# Designing a nanobody against YhcF

The target is YhcF, a GntR-family DNA-binding transcriptional regulator from Eubacteriales.

Target sequence: MDFDNTVPIYLQVIRQIKSDLIQGNLQLGEKMLSTRELAIMYQINPNTASRIYKELELEGICFTKRGLGTYVTEDQNVLITIKEEMADTAITQFVESMKSIGFTKEDVVRLVEQHY

Starting nanobody, numbered sequentially along the chain: QVQLVESGGGLAKPGGSLRLSCVATGTIYKILVMGWYRQAPGKDRELVAEINRHGRTDYADSVKGRFTISRDDAKNAVYLQMSDLKSEDTAVYYCNIITRIPNADFPDHDRYWGQGTRVTVSS

The two are predicted to dock like this:
Amino acid sequence: MDFDNTVPIYLQVIRQIKSDLIQGNLQLGEKMLSTRELAIMYQINPNTASRIYKELELEGICFTKRGLGTYVTEDQNVLITIKEEMADTAITQFVESMKSIGFTKEDVVRLVEQHY
Amino acid sequence: QVQLVESGGGLAKPGGSLRLSCVATGTIYKILVMGWYRQAPGKDRELVAEINRHGRTDYADSVKGRFTISRDDAKNAVYLQMSDLKSEDTAVYYCNIITRIPNADFPDHDRYWGQGTRVTVSS
């Protein structure tokens, strides 16, 4: 994975993990890599790997089974939430960009229909 | 910015029940985790129960099967139903939440504590 120098590494890894879940490359209930294995895979500091998993746990995407490791949730509603939040972020950024160059709501809707 | 108001504490007999309530008010973006901690005299504060925004719960071993945590996101409230109370449940109970901070660059969060509500279990 090539990292963007303008974005913190742990955020880029979190986005990749969420993308893998949505695409089915990482499945509900699957055992996650250990923090050490994650650090080796992404060539990141073990503390960064631990931060990544802590953030995913706070979001309810994964959880730790004591003595067994970290697992992806089995709750399918989490996938819906991830997709909706990623879409909301993308839409917000897009709308702000369009407004900044002078497009009206009606213009933006027409443009989206033409390209979709 | 965020304030937590606990209620429902008080005196109970062994084997009795109490229901704690906590309502979060103020500028709240997203509440990721809600929970209850307790601190008995001379002891460290310990987790009692927590519940994430998808309904997953975690309980201290000492309260499993006796306490039930629940949340109501429409009211920004968390509840602790305590049953089969024991003298060792005597403590100040603190409401706790973890909220997402809206930040475009990276995920960030804050933790907030209530002032506490006293529970006393004695015959």

Every structure and every verdict on binding here comes from computation, not from experiment.

## The three CDR loops

Q: What does H109Y, in the binder's CDR3, do to the starting design?

A: It ranks better and becomes the incumbent. Histidine rests against the target's Leu58. Tyrosine keeps that contact, extends to Glu55 and hydrogen-bonds to Glu59, probably helped by its longer reach and hydroxyl. Nearby, the binder's Arg53 gains a salt bridge to target Glu59, its Arg100 trades Glu55 for Glu85, and its His54 loses a hydrogen bond to the Glu59 backbone.

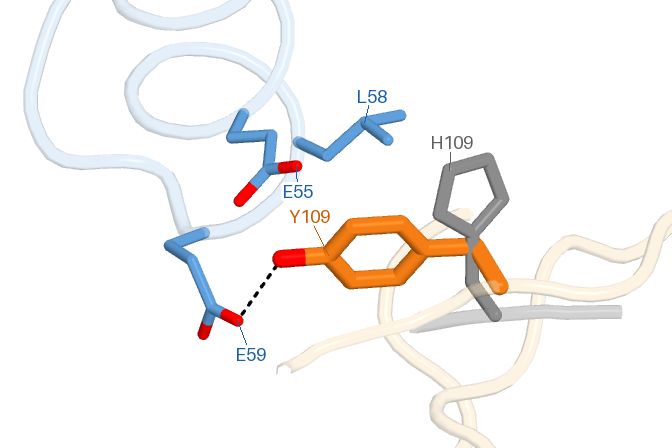
H109Y beside target Glu55, Leu58 and Glu59, with the old side chain gray, the new one orange and target residues blue. Here and below, any dashes link polar atoms that lie close in one sampled model; the text follows the consensus of the predictions, so the two can differ.

Q: How does L32H, in CDR1, fare?

A: Far worse than the incumbent. Leucine lies against the target's Leu58, whereas with histidine the binder cannot be placed reliably. A polar ring may be a poor replacement for an aliphatic side chain here.

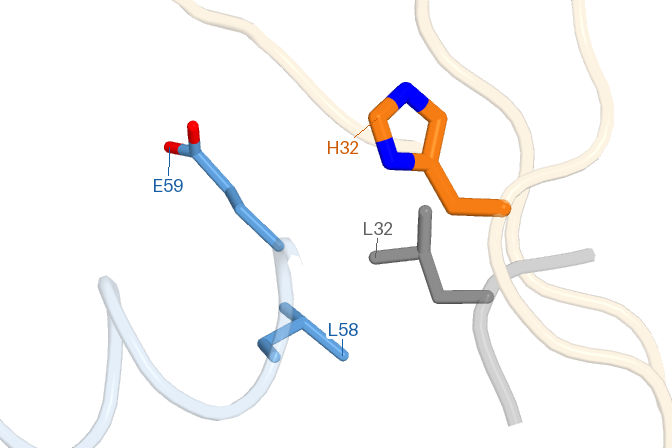
L32H with target Leu58 and Glu59.

Q: What follows from R56W, in CDR2?

A: The design ranks far worse. Arginine lies against the target's Phe63, and tryptophan leaves the complex without a dependable model. Arginine's flexible chain and positive charge can both suit an aromatic face, and tryptophan offers neither.

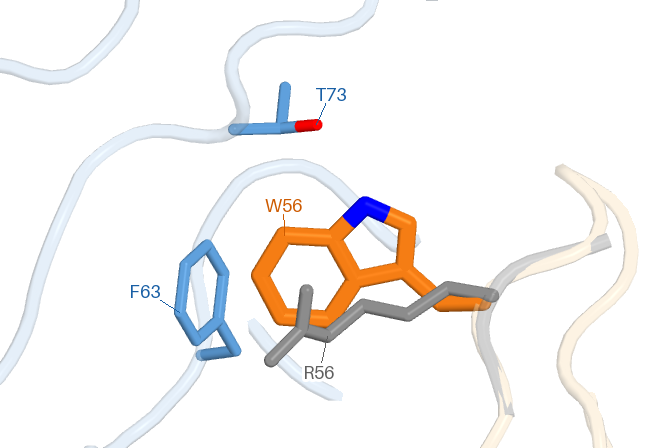
R56W laid onto the earlier design's pose, near target Phe63 and Thr73.

## CDR2 and its neighbouring loops

Q: And H54F, also in CDR2?

A: This design ranks better and takes over as the incumbent. Histidine touches the target's Val78 and Thr81. Phenylalanine keeps both and adds Gly60, while the binder's Arg53 gains a hydrogen bond to the backbone of target Glu59. A nonpolar ring plausibly suits the methyl groups of valine and threonine.

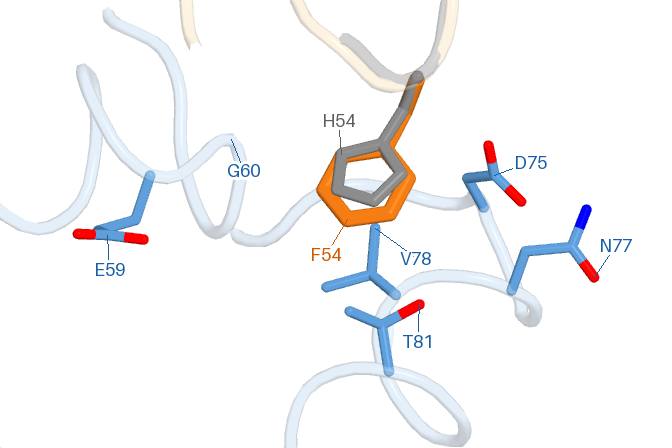
H54F among target residues including Gly60, Val78 and Thr81.

Q: Where does D105L, in CDR3, leave the design?

A: At about the same rank, so it is not kept. Aspartate only grazes the target's Leu11, and leucine only grazes Gln93. The binder's Leu32 picks up contact with target Leu58, but position 105 itself seems too loosely engaged to matter in this design.

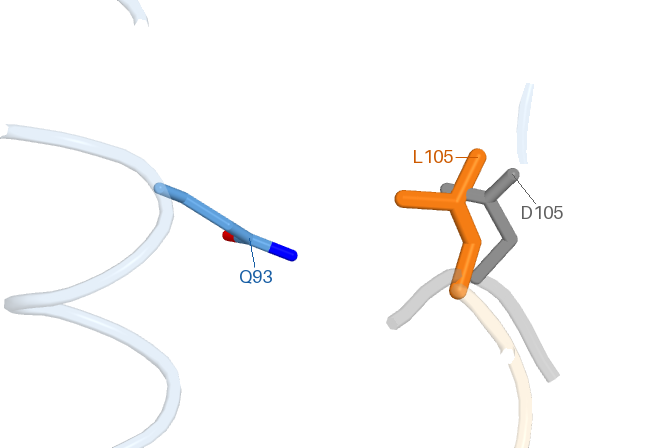
D105L with target Gln93.

Q: What happens with F54I/R56T/R100L/Y109D, across CDR2 and CDR3?

A: The ranking is far worse, and no trustworthy binding arrangement emerges. The substitutions replace the ring against target Val78, the arginine against Phe63, the arginine paired with Glu59 and Glu85, and the tyrosine bonded to Glu59. They also make the binder more negative opposite an acidic surface. This design alone cannot apportion the blame.

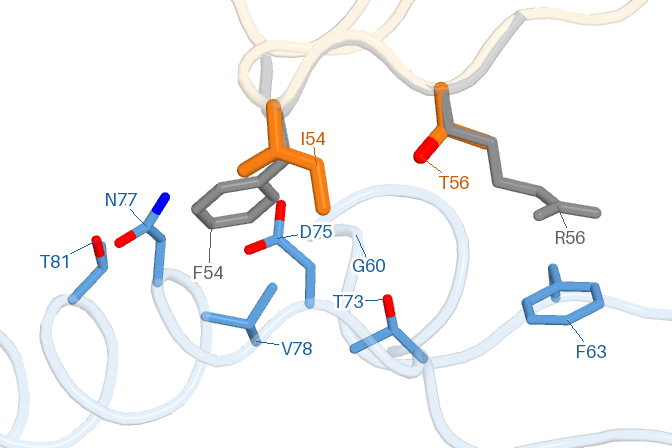
F54I and R56T laid onto the earlier design's pose, near target Gly60, Phe63, Val78 and Thr81.

Q: What of L32V/I98L/P107L/Y109S, across CDR1 and CDR3?

A: It ranks far worse, with the binder's placement uncertain. In the incumbent, Leu32 meets target Glu59, Ile98 meets Leu58, Pro107 meets Leu11, and Tyr109 spans Glu55, Leu58 and Glu59. Shorter side chains at 32 and 109 may leave gaps, and losing proline may loosen the loop, but the effects cannot be separated.

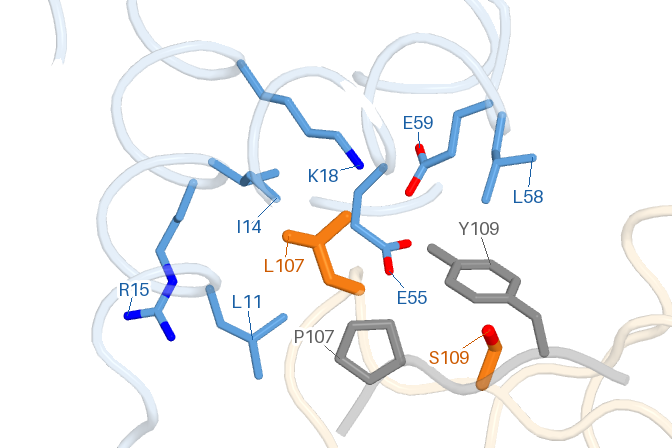
P107L and Y109S near target residues including Leu11, Glu55, Leu58 and Glu59.

Q: How does F54Y, which adds a hydroxyl in CDR2, compare?

A: It ranks worse. Tyrosine keeps phenylalanine's contacts with target Gly60, Val78 and Thr81 and also reaches Asn77. However, the binder's Leu32 loses touch with target Glu59, and its Arg53 loses the hydrogen bond to that residue's backbone. Accommodating the hydroxyl may nudge the neighbours, so an added contact need not be a gain.

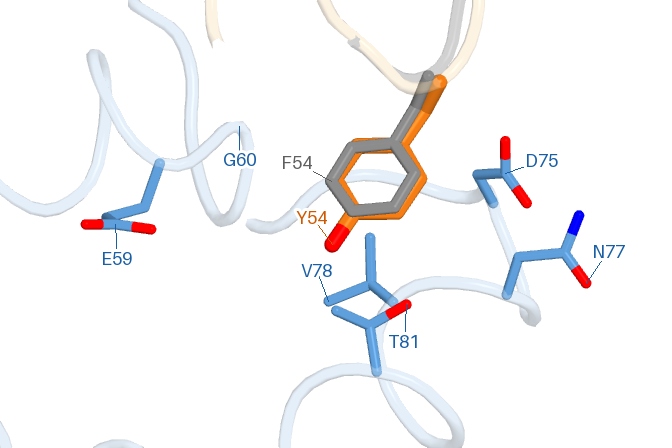
F54Y among target residues including Gly60, Asn77, Val78 and Thr81.

## CDR3 and the surface it faces

Q: What is the effect of R100Y?

A: The design ranks far worse. Arginine forms salt bridges with the target's Glu59 and Glu85, and with tyrosine no convincing complex is predicted. A neutral ring presumably cannot replace a positive charge between carboxylates.

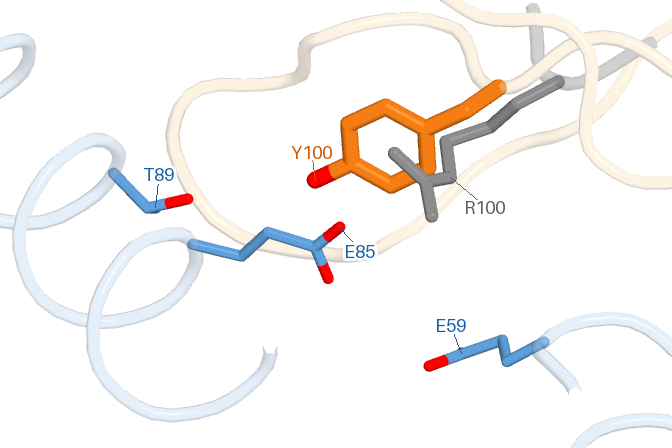
R100Y with target Glu59, Glu85 and Thr89.

Q: How do F54R/A104Y/D105E/F106L fare together?

A: They rank far worse and yield no reliable model of the complex. In the incumbent, Ala104 and Asp105 merely brush the target, while Phe106 lies against target Pro8 and Leu11, and Phe54 against Gly60, Val78 and Thr81. Putting a charge on that last, largely nonpolar patch is a plausible cause, though it is not isolated.

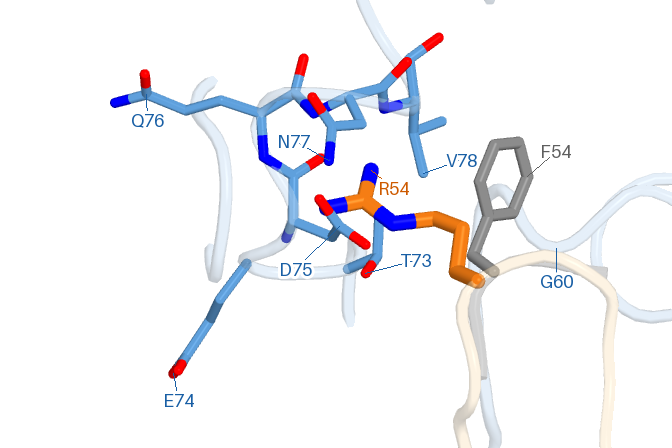
F54R laid onto the earlier design's pose, near target residues including Gly60, Asp75 and Val78.

Q: What does A104L do on its own?

A: The rank is essentially unchanged, and the incumbent stays. Alanine skims the target's Gln93, and leucine finds no lasting partner, although the binder's Leu32 gains contact with target Leu58. Extra hydrophobic surface probably earns little when it has nothing to cover.

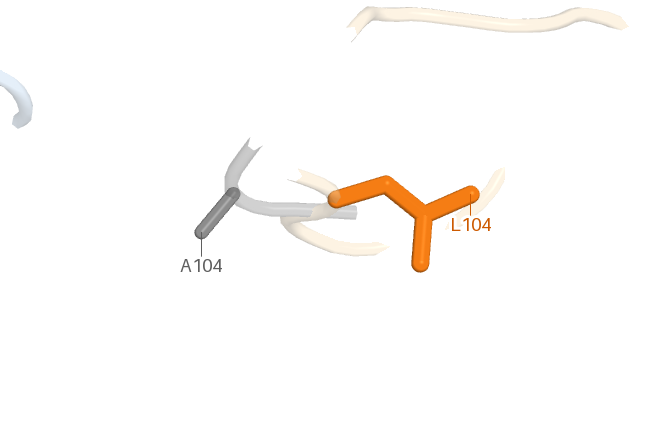
A104L, with no target residue close enough to be drawn.

Q: What about R100L alone?

A: Far worse is the result. The arginine that pairs with target Glu59 and Glu85 is gone, and the binder has no well-defined placement. Aromatic and aliphatic replacements now share this outcome, which suggests that the charge matters.

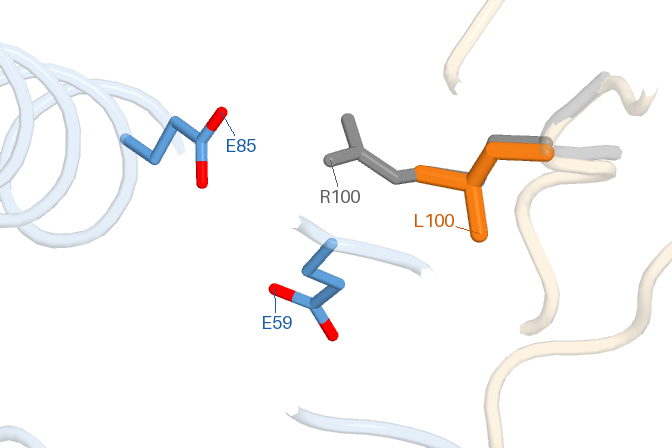
R100L with target Glu59 and Glu85.

Q: What happens when Y109H restores the original histidine?

A: The design ranks worse. Histidine keeps target Leu58 but gives up tyrosine's contact with Glu55 and hydrogen bond to Glu59. The binder's Arg100 swaps target Glu85 for Glu55, and its Leu32 contact and Arg53 salt bridge with Glu59 disappear. This largely mirrors the first design, suggesting that tyrosine helps organize its neighbours.

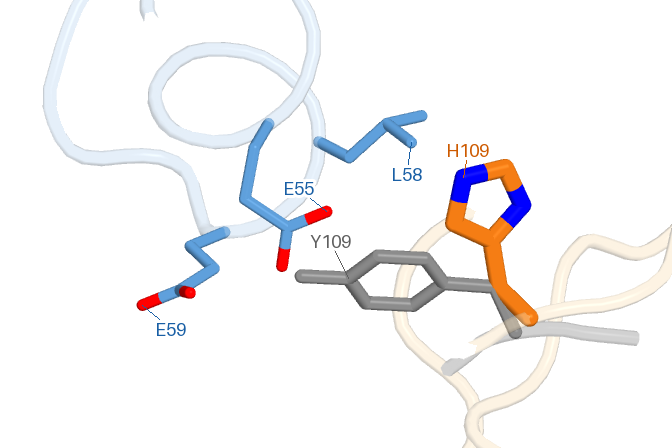
Y109H with target Glu55, Leu58 and Glu59.

## CDR1 and CDR2

Q: How does F54I fare by itself?

A: It ranks far worse. Phenylalanine covers target Gly60, Val78 and Thr81, but isoleucine produces no credible docking arrangement. Hydrophobicity alone seems insufficient. Histidine, phenylalanine and tyrosine all support a defined complex, so a flat ring is probably what fits.

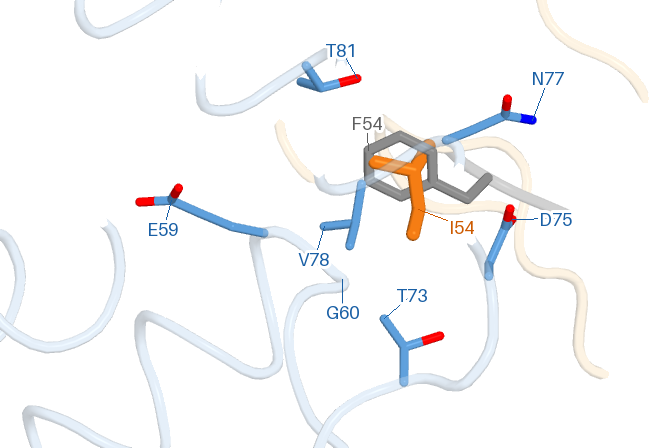
F54I among target residues including Gly60, Val78 and Thr81.

Q: What comes of L32N?

A: A far worse ranking. The incumbent's leucine sits against target Glu59, and with asparagine the model cannot settle where the binder belongs. The two side chains are similar in size, so, as with histidine, added polarity is the likely problem.

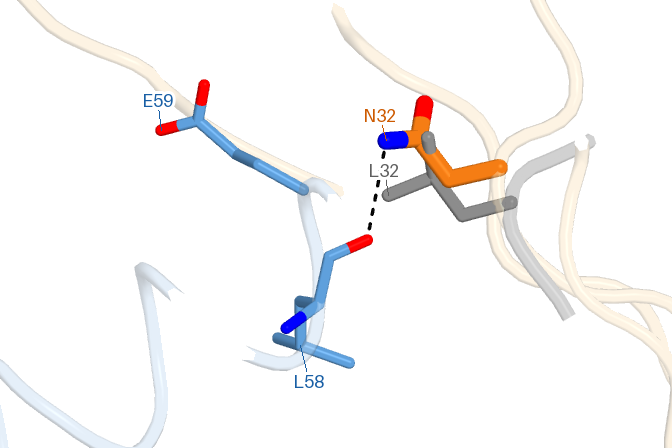
L32N with target Leu58 and Glu59.

Q: What does reversing a charge with R56E do?

A: The design ranks far worse. Arginine's contact with target Phe63 is gone, and glutamate forms a salt bridge with target Lys83 in a different binding arrangement. The new ion pair evidently does not compensate. Together with the tryptophan result, this suggests that arginine helps hold the original placement.

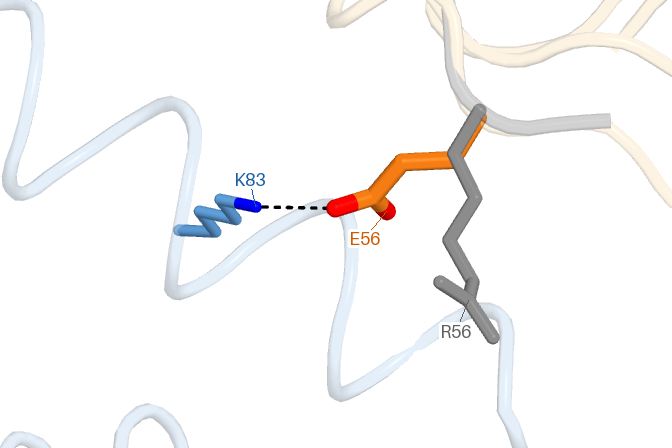
R56E with target Lys83, the old binder laid onto the new pose.

## The middle of CDR3, and CDR1

Q: How does I101T/A104L/D105L/F106Y compare with the incumbent?

A: It ranks better, and all four substitutions are carried forward. Leu104 now lies against target Glu85, where alanine only skimmed Gln93. Leu105 replaces a marginal aspartate, nestles against target Arg15, Thr89 and Gln93, and hydrogen-bonds to Arg15 through its backbone. Tyr106 keeps phenylalanine's contact with target Leu11 but not Pro8. Position 101 has no persistent partner before or after.

Elsewhere, the binder's Leu32 moves from target Glu59 to Leu58, its Arg100 adds close contact with Glu59, and its Lys30 loses a salt bridge to Glu85. Neither leucine helps alone, so the loop may be settling differently as a whole, and no single substitution can take the credit.

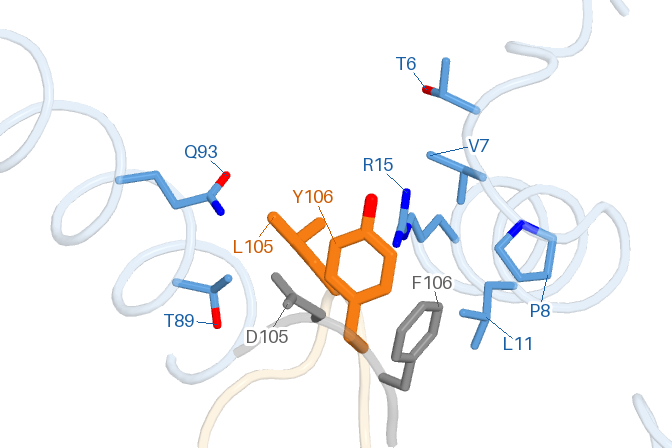
F106Y and D105L near target residues including Leu11, Arg15, Thr89 and Gln93.

Q: What results from L104A/L105D/Y106F/Y109H, which restores four starting residues?

A: This design ranks worse. Ala104 leaves target Glu85 and only brushes Thr89. Asp105 hydrogen-bonds to target Gln93 but loses leucine's hold on Arg15 and Thr89. Phe106 meets target Pro8 instead of Leu11, and His109 loses Glu59. The binder's Lys30 regains target Glu85, but its Arg100 comes near the like-charged target Lys18. Since Y109H ranks worse alone, the other reversions cannot be assigned a separate cost.

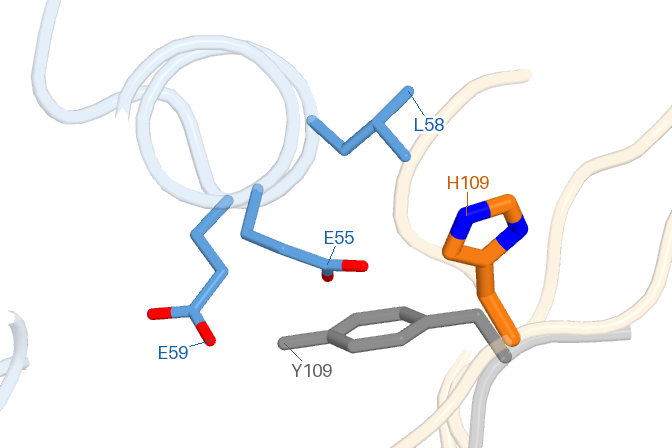
Y109H with target Glu55, Leu58 and Glu59.

Q: How does L32K, in CDR1, fare?

A: It ranks far worse. Lysine gives up leucine's contact with target Leu58 and forms a salt bridge with Glu59, and the binder shifts. Its Arg100 loses close contact with Glu59 and the salt bridge to Glu85, while its Leu105 loses the backbone hydrogen bond to target Arg15. Even a complementary charge seems a poor trade for leucine here.

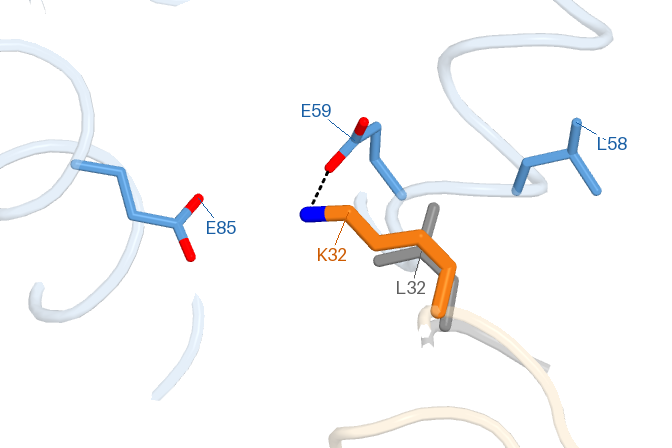
L32K with target Leu58, Glu59 and Glu85.

## The whole interface

The best design overall carries H54F/I101T/A104L/D105L/F106Y/H109Y. It ranks far better than the start, and its interface is predicted with confidence.

Its sequence is: QVQLVESGGGLAKPGGSLRLSCVATGTIYKILVMGWYRQAPGKDRELVAEINRFGRTDYADSVKGRFTISRDDAKNAVYLQMSDLKSEDTAVYYCNIITRTPNLLYPDYDRYWGQGTRVTVSS

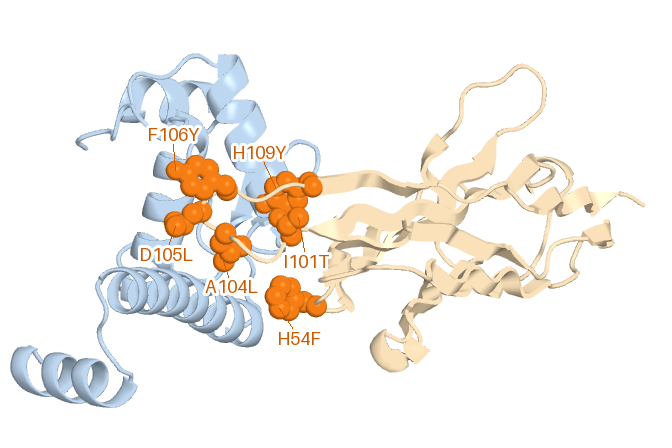
The final complex, with the target pale blue, the binder pale orange and the side chains that differ from the start as orange spheres.

The predictions favor a binder that combines nonpolar cover for the target's Leu58 with partners for its Glu59 and Glu85. Binder Leu32, Ile98 and Tyr109 supply the cover, and Tyr109 also hydrogen-bonds to Glu59. Binder Arg53 and Arg100 supply the positive charge, although only Arg100 is probed by substitution.

In CDR2, the predictions favor phenylalanine at 54, against target Gly60, Val78 and Thr81, and arginine at 56, against target Phe63. In CDR3, they favor Leu104, Leu105 and Tyr106 as a group, introduced alongside Thr101. With binder Pro107, this stretch reaches target Leu11, Arg15, Glu85, Thr89 and Gln93.

The predictions argue against polar or charged side chains at binder position 32, isoleucine or an added hydroxyl at 54, tryptophan or glutamate at 56, neutral replacements at 100, and a return to histidine at 109. They also disfavor gaining a new salt bridge at the price of moving the binder off its established contacts.